Researcher: The binder covers a patch of strands and loops, with the edge of a helix, on a PemK/MazF family toxin from Planctomycetota.

The target: MPSTTTCKTGDVVLVRFPFTDLTTHKRRPVLVVSPNEFSARHGDIVIVPLTSRAQGREFQLDKWREAGLINPTWLKALIATVAESLVEKRLGSLHPKDEGKVASVLGTLIEAKFIG

The starting antibody Fv: VH: QVQLTESGPGLVAPSQSLSITCTVSGFSLTSYDVHWVRQPPGKGLEWLVVIELNGEKYYNSALKSRLSISKDNSKSQVFLKMNSLQTDDTAMYYCARTSKEDYWGQGTTLTVSS VL: DIELTQSPATLSVTPGDSVSLSCRASQSVGYGLHWYQQKSHESPRLLIKYINDLQSGIPSRFSGSGSGTDFTLSINSVETEDFGMYFCQQEKDNIYTFGGGTKLEIK

Here is the predicted structure of the unmutated complex.
Amino acid sequence: MPSTTTCKTGDVVLVRFPFTDLTTHKRRPVLVVSPNEFSARHGDIVIVPLTSRAQGREFQLDKWREAGLINPTWLKALIATVAESLVEKRLGSLHPKDEGKVASVLGTLIEAKFIG
Amino acid sequence: QVQLTESGPGLVAPSQSLSITCTVSGFSLTSYDVHWVRQPPGKGLEWLVVIELNGEKYYNSALKSRLSISKDNSKSQVFLKMNSLQTDDTAMYYCARTSKEDYWGQGTTLTVSS
Amino acid sequence: DIELTQSPATLSVTPGDSVSLSCRASQSVGYGLHWYQQKSHESPRLLIKYINDLQSGIPSRFSGSGSGTDFTLSINSVETEDFGMYFCQQEKDNIYTFGGGTKLEIK
């Protein structure tokens, strides 16, 4: 029986994900930002990749350890849709203290006039 | 059903080359990585190489100069070659798919002997 | 390369005992630490993936824990079917390494 992992908004999960540099299909931590209803309807999740490579301070998670991550971690300013079947492990959940940073990062990626 | 089956020469003389084929069914080689792992008699497991769904290859560093791997996606076959065989290359050779779900072949024995 | 050291090399127990098998890495590994079981004359079988994810069909008496360089496979109330070899495996940067194994045998 294949194992399935059900993702929820705010989950931090390990996925097999090609990065923007197109060189890797490594397992990488990502943040699920899609509504639960989206994954239920589509079998996909919308994610923001996470990295241990330092970015600007405004991208750094303050509570990365509490979210199940093993290194200081930054949000990447990138958004993607991936199949939920590519999730290999649930690491934890985004800490509420970091929600404002995620909102700010998403706001830099999507023009305000396209948000209803 | 997912199945992997190894086939190889059985007995090979020292200094010769090994060629082993892993034939898979129940999944596409364009969707999963395939690994080779060996086990000398009475000893532990040694990872050799992986060929990934997209064709990328990663090798055990100690054996890299002697190993090559390739695949034919349309024939569902993965090919392992090892050069310059010595008696300590005698082992059971397994191919495996170890992504989310774990599937191993039953293995094929290679004996390197004069 | 990362080396994995498993201890003890052999563990003799009576069915019903609870046991812990150790795997130490030569350097910190991320999430990529897995556990395999191999019974005599069989192919290896994945028990636990990513430190503590119990695989489908594996009894709940098996569990994994650890972080950094120290990892443990625990078997609560060993059953006769559990005797055999246990290997840890690490995965980092698409390179894989097995530990030397622990033999679990009946006392």

What does that surface offer?

Modeller: Basic side chains at Arg16, Lys26, Arg27 and Lys89, and hydrophobic ones at Leu14, Ile70 and Leu91. H: and L: mark the antibody's heavy and light chains, each numbered sequentially; unprefixed residues are the target's. All structures and outcomes here are computed, not measured.

Researcher: Would arginine in place of H:Glu101 and leucine in place of L:Tyr31 change binding?

Modeller: Yes, it is predicted to be far weaker. H:Glu101 has no steady contact, but L:Tyr31 packs against Leu14, Ile70 and Leu91 and hydrogen-bonds to the backbone of Gly68 and Ile70. Leucine cannot make those bonds. The variant has no reliable pose, so explanations are tentative.

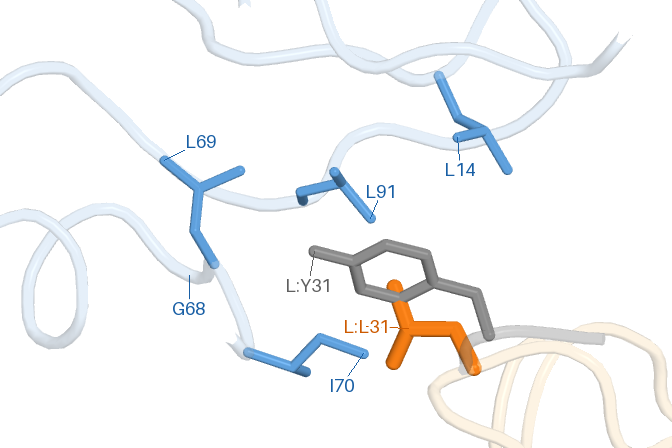
Leucine (orange) in place of L:Tyr31 (gray), overlaid on the earlier pose near target residues Leu14, Ile70 and Leu91 (blue). These views use one predicted model apiece and draw its polar contacts as dashes; the text follows the consensus of the predictions, so the two can differ.

Researcher: Is lysine in place of L:Tyr31, with methionine in place of L:Tyr96, better, worse or the same?

Modeller: Far worse, as modelled, with no settled pose. L:Tyr96 only grazes Arg27, while lysine at L:31 would bring charge to a hydrophobic patch, a plausible cost.

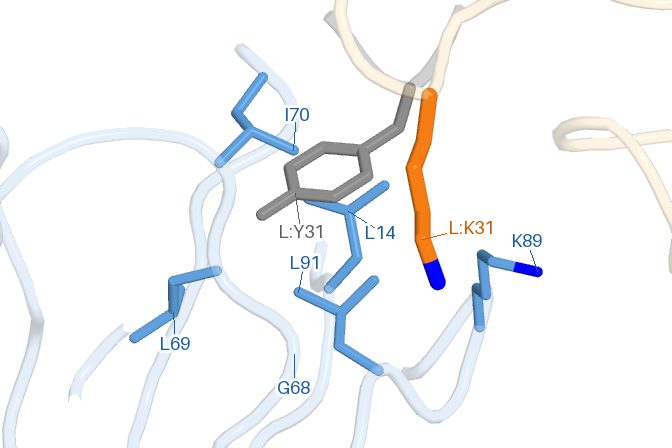
Lysine at L:31, overlaid on the earlier pose near Leu14, Ile70 and Leu91.

Researcher: Evaluate leucine in place of H:Glu52, tyrosine in place of H:Lys100 and tryptophan in place of L:Tyr50.

Modeller: A far worse predicted binder, with uncertain placement. H:Glu52's salt bridge to Arg16 goes. Also at risk are H:Lys100's hydrogen bonds to the Ser85 and Val87 backbone, and L:Tyr50's fit against Leu14, Glu88 and Lys89.

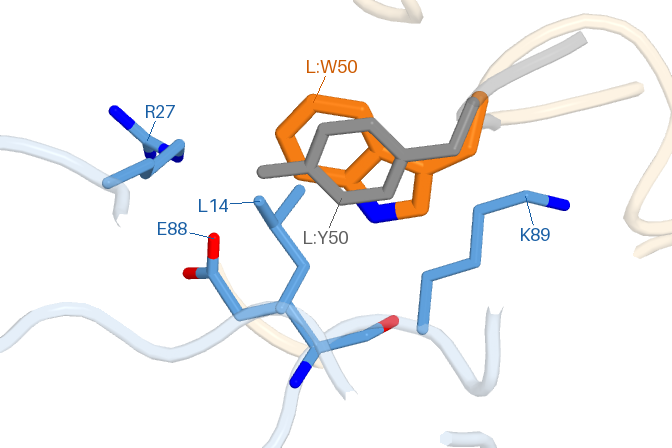
Tryptophan at L:50, with Leu14, Arg27, Glu88 and Lys89.

Researcher: With leucine in place of H:Asn54, valine in place of L:Gly30 and arginine in place of L:Tyr96, does it bind less well?

Modeller: Yes, far less well in the prediction, which finds no convincing pose. Leucine cannot keep H:Asn54's hydrogen bond to His25, valine adds bulk beside Ile70, and arginine may repel Arg27.

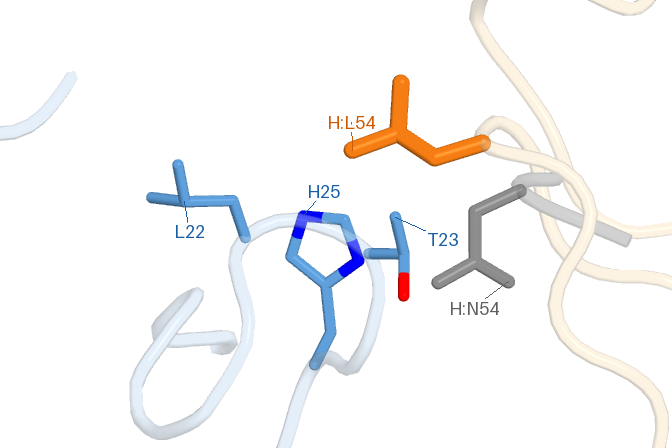
Leucine at H:54, with Leu22, Thr23 and His25.

Researcher: Would isoleucine in place of H:Lys100 and glutamate in place of L:Asp93 make a difference?

Modeller: Yes, computed binding is weaker and the pose unresolved. Isoleucine lacks lysine's hydrogen-bonding tip, and the longer glutamate might disturb L:Asp93's salt bridge to Lys26.

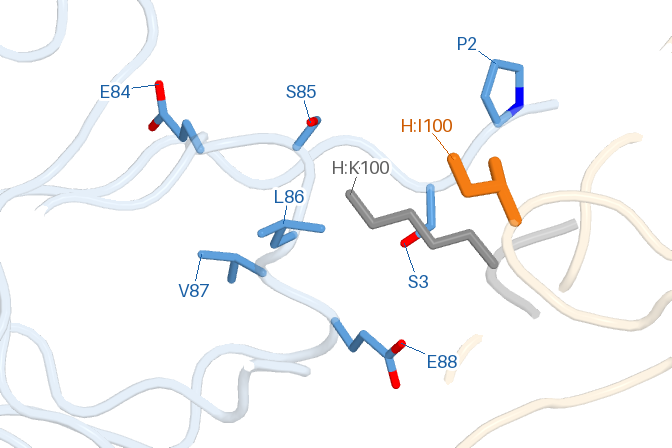
Isoleucine at H:100, with Ser85, Val87 and Glu88.

Researcher: How does proline in place of H:Glu52, isoleucine in place of H:Leu53 and asparagine in place of L:Asp53 compare?

Modeller: Far worse, by prediction, without a dependable pose. H:Leu53 only brushes Arg16, but the other mutations remove acids paired with Arg16 and Lys89, which probably matters on this basic surface.

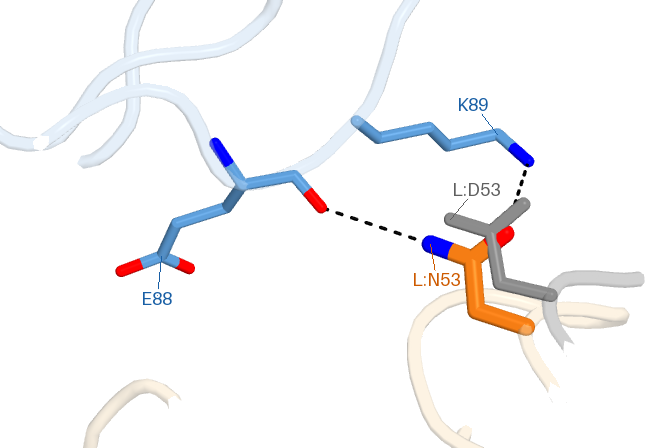
Asparagine at L:53, with Glu88 and Lys89.

Researcher: Evaluate aspartate in place of H:Ser99 and glutamate in place of L:Gly30.

Modeller: A better predicted binder, and both mutations enter the reference. H:99 goes from no steady contact to grazing Arg16, and L:Glu30 rests against Ile70, which glycine scarcely reaches. Extra packing or negative charge could each help.

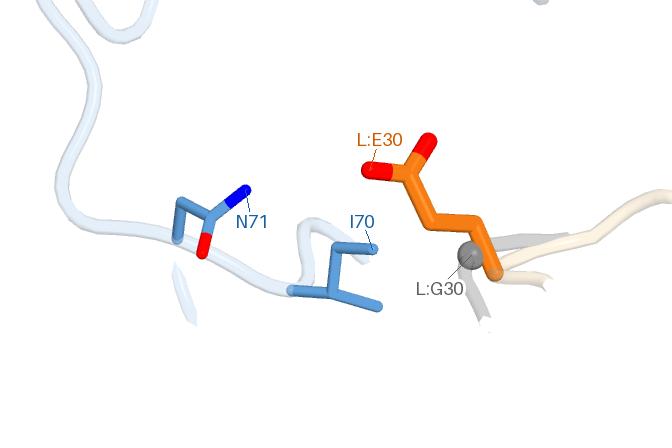
Glutamate at L:30, with Ile70 and Asn71.

Researcher: Do aspartate in place of L:Tyr31 and proline in place of L:Asp93 weaken binding?

Modeller: Yes, greatly, in a prediction with no trustworthy pose. L:Asp93 has no steady contact in this reference, though proline could distort its loop. A small acid seems poorly suited to tyrosine's hydrophobic seat.

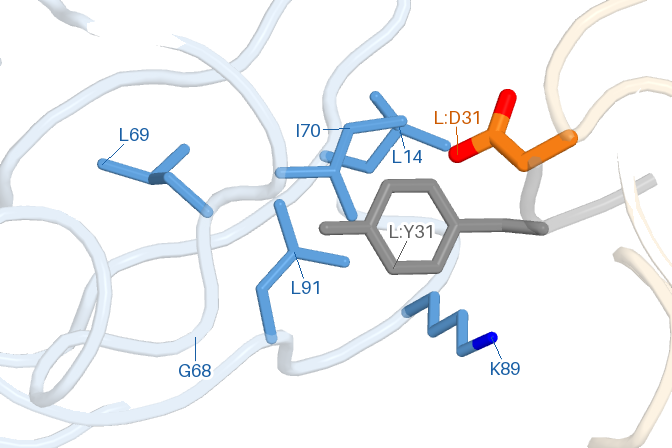
Aspartate at L:31, with Leu14, Ile70 and Leu91.

Researcher: Would tryptophan in place of L:Tyr31 and phenylalanine in place of L:Tyr50 alter binding?

Modeller: Yes, it is expected to be stronger, and this becomes the reference. Tryptophan keeps Leu14, Ile70 and Leu91 and adds Pro29, Leu69 and Lys89, suggesting that the patch suits a broad ring. Phenylalanine gives up a hydrogen bond to Glu88 but retains the packing and the backbone bond to Lys89, and also lies against Arg27. Elsewhere, Lys26 gains a salt bridge from H:Asp33 and a hydrogen bond from L:Tyr96.

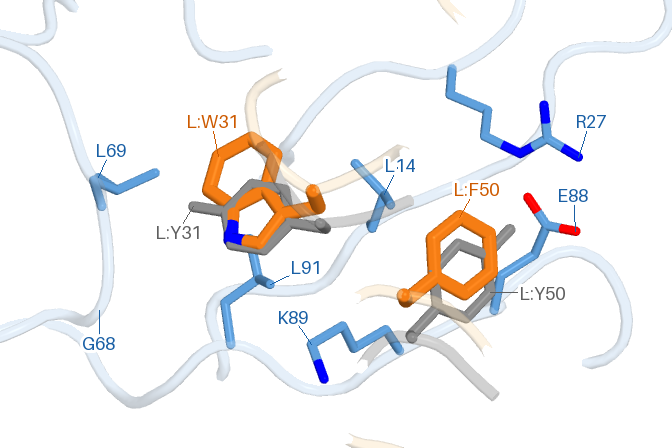
Tryptophan at L:31 and phenylalanine at L:50, with Leu14, Arg27, Leu69, Glu88, Lys89 and Leu91.

Researcher: Is isoleucine in place of both H:Leu53 and L:Phe50 better, worse or the same?

Modeller: Far worse, as computed. H:53 moves from brushing Arg16 to packing against His25, and L:Ile50 keeps phenylalanine's partners, so local contacts explain little. However, the pose shifts: H:Asp33 and H:Glu52 lose salt bridges to Lys26, and L:Trp31 loses Lys89.

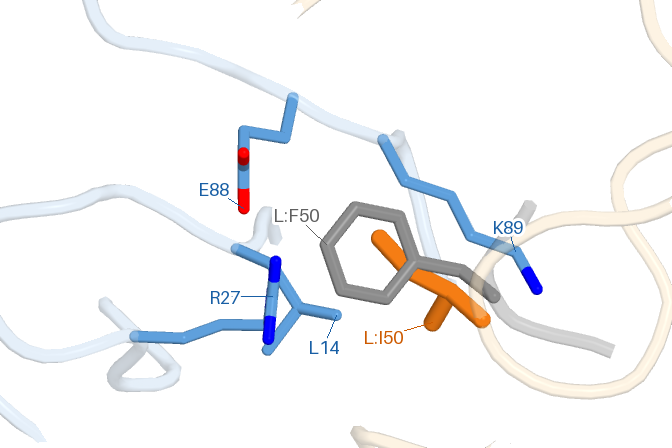
Isoleucine at L:50, with Leu14, Arg27, Glu88 and Lys89.

Researcher: Evaluate glutamine in place of H:Asp33, asparagine in place of L:Glu30 and leucine in place of L:Trp31.

Modeller: A far worse predicted binder that cannot be placed reliably. Glutamine forfeits salt bridges to Arg16 and Lys26, asparagine shortens the side chain against Ile70, and leucine probably covers less than tryptophan.

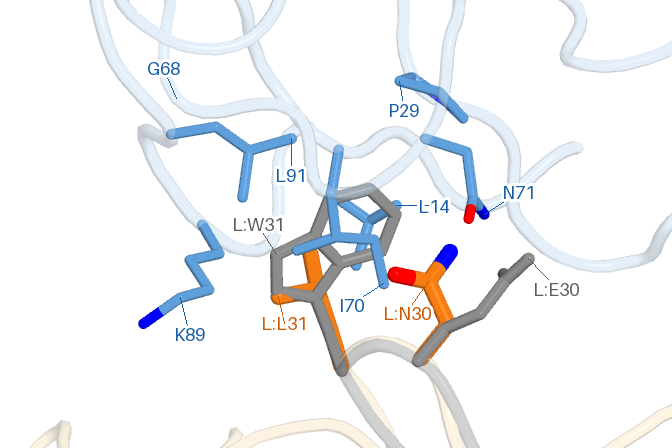
Leucine at L:31 and asparagine at L:30, overlaid on the earlier pose near Leu14, Pro29, Ile70 and Leu91.

Researcher: With glutamine in place of H:Asp99 and tyrosine in place of L:Glu30, does it bind less well?

Modeller: Yes, far less well as modelled, and the pose is unclear. In this reference H:Asp99 pairs with Arg16 but also sits near the like-charged Glu88. Glutamine removes both effects, while tyrosine may fit poorly against Ile70.

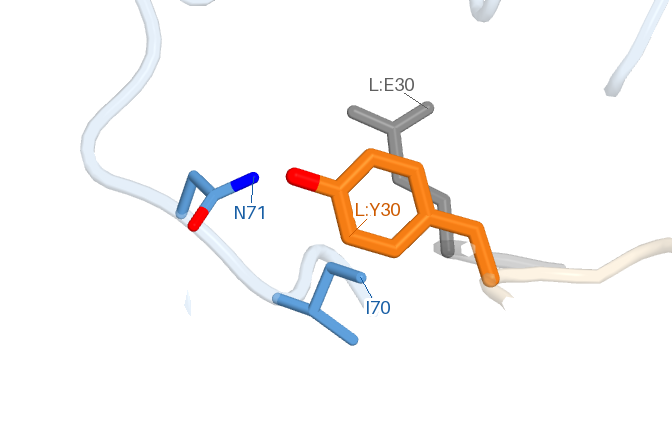
Tyrosine at L:30, with Ile70 and Asn71.

Researcher: Would tryptophan in place of H:Lys100, phenylalanine in place of L:Glu30 and glutamine in place of L:Asp53 change binding?

Modeller: Yes, predicted binding falls sharply, with no firm pose. Lysine's bonds to the target backbone and the salt bridge to Lys89 are given up, and a ring again replaces the acid beside Ile70. Any could contribute.

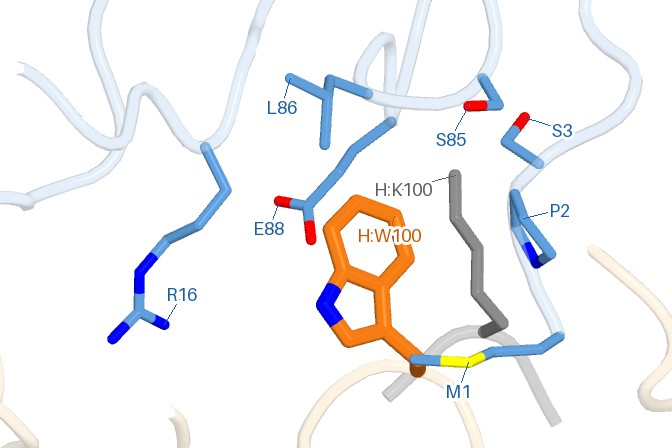
Tryptophan at H:100, with Arg16, Ser85 and Glu88.

Researcher: How does tyrosine in place of H:Glu52, with threonine in place of L:Glu30, compare?

Modeller: Far worse in the prediction, and its placement is doubtful. Tyrosine cannot keep the salt bridge to Lys26, and threonine has less reach toward Ile70. Both remove negative charge.

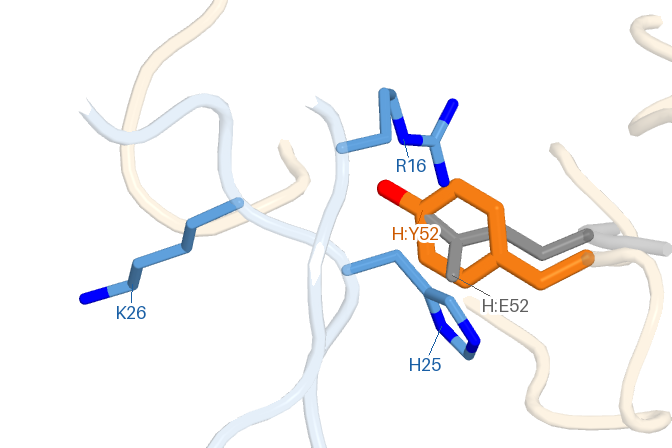
Tyrosine at H:52, with Arg16, His25 and Lys26.

Researcher: Evaluate isoleucine in place of H:Asp99, aspartate in place of L:Glu91 and tryptophan in place of L:Asn94.

Modeller: A better predicted binder, so all three carry forward. L:Glu91 pairs only with Arg27, whereas the shorter aspartate makes salt bridges and backbone hydrogen bonds with both Lys26 and Arg27. Tryptophan extends L:94's packing from Lys26 to Thr24 and His25. H:Ile99 just grazes Arg27, dropping both the Arg16 bridge and the repulsion from Glu88. H:Asp33 and H:Glu52 release Lys26, but the closer grip on that loop apparently compensates.

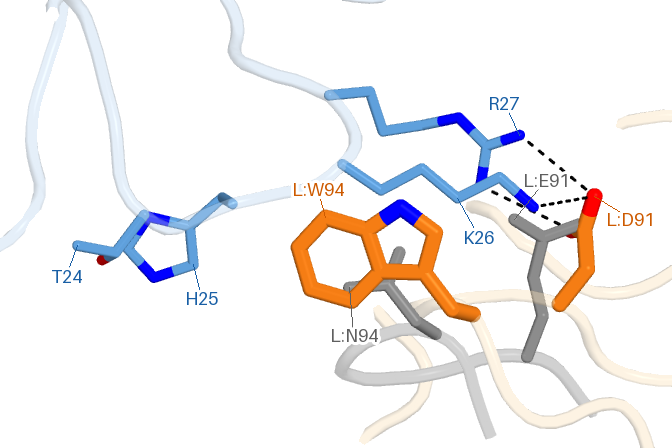
Tryptophan at L:94 and aspartate at L:91, with Thr24, His25, Lys26 and Arg27.

Researcher: Do glycine in place of H:Lys100 and aspartate in place of L:Trp94 weaken binding?

Modeller: Yes, it is predicted to be weaker. H:100 loses only a light touch on Ser85. Aspartate merely skims Thr23 and Lys26, and L:Asp91 loses its bonds to Lys26, so tryptophan may help hold that loop.

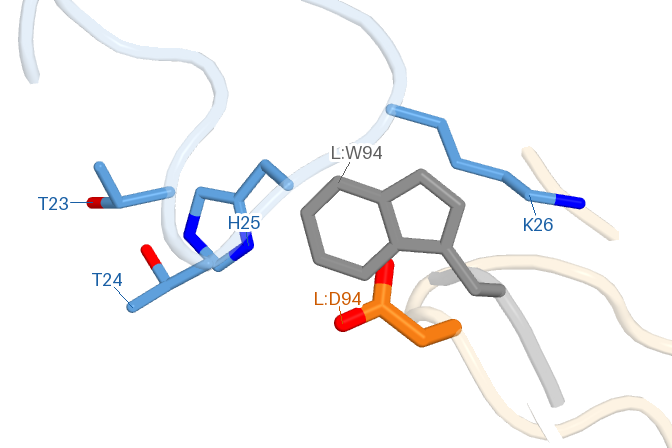
Aspartate at L:94, with Thr23, Thr24, His25 and Lys26.

Researcher: Which design is best overall?

Modeller: The one carrying H:Ile99, L:Glu30, L:Trp31, L:Phe50, L:Asp91 and L:Trp94. It is predicted to bind far better than the start, with moderate confidence in its interface.

Its sequence: VH: QVQLTESGPGLVAPSQSLSITCTVSGFSLTSYDVHWVRQPPGKGLEWLVVIELNGEKYYNSALKSRLSISKDNSKSQVFLKMNSLQTDDTAMYYCARTIKEDYWGQGTTLTVSS VL: DIELTQSPATLSVTPGDSVSLSCRASQSVEWGLHWYQQKSHESPRLLIKFINDLQSGIPSRFSGSGSGTDFTLSINSVETEDFGMYFCQQDKDWIYTFGGGTKLEIK

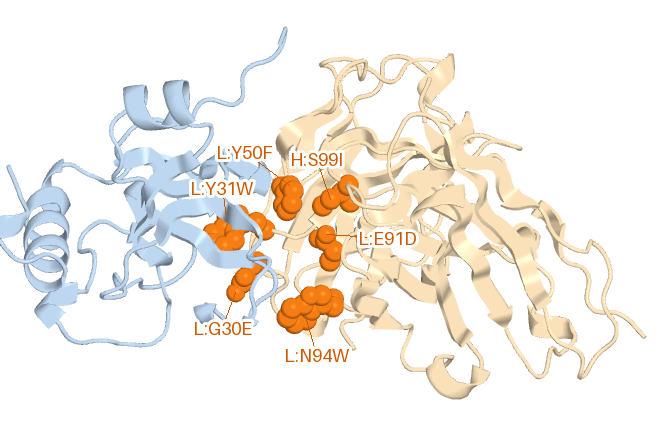
The final complex, with the target pale blue, the binder pale orange and side chains that differ from the start as orange spheres.

Researcher: What does this target want from a binder?

Modeller: The predictions favor aromatic packing flanked by acids. The rings are L:Trp31 on the patch around Leu14, Ile70 and Leu91, L:Phe50 against Leu14 and Lys89, and L:Trp94 along Thr24 to Lys26. The acids are H:Asp33 and H:Glu52 for Arg16, L:Asp53 for Lys89, and L:Asp91 for Lys26 and Arg27. L:Glu30 packs on Ile70, while L:Asn52 and L:Tyr96 hydrogen-bond to Lys89 and Lys26.

They disfavor variants that neutralize those acids, put smaller or charged side chains at L:31, replace L:Phe50 or L:Trp94 with non-aromatic residues, or put rings at L:30. Since every variant combines mutations, each single-position preference remains an inference.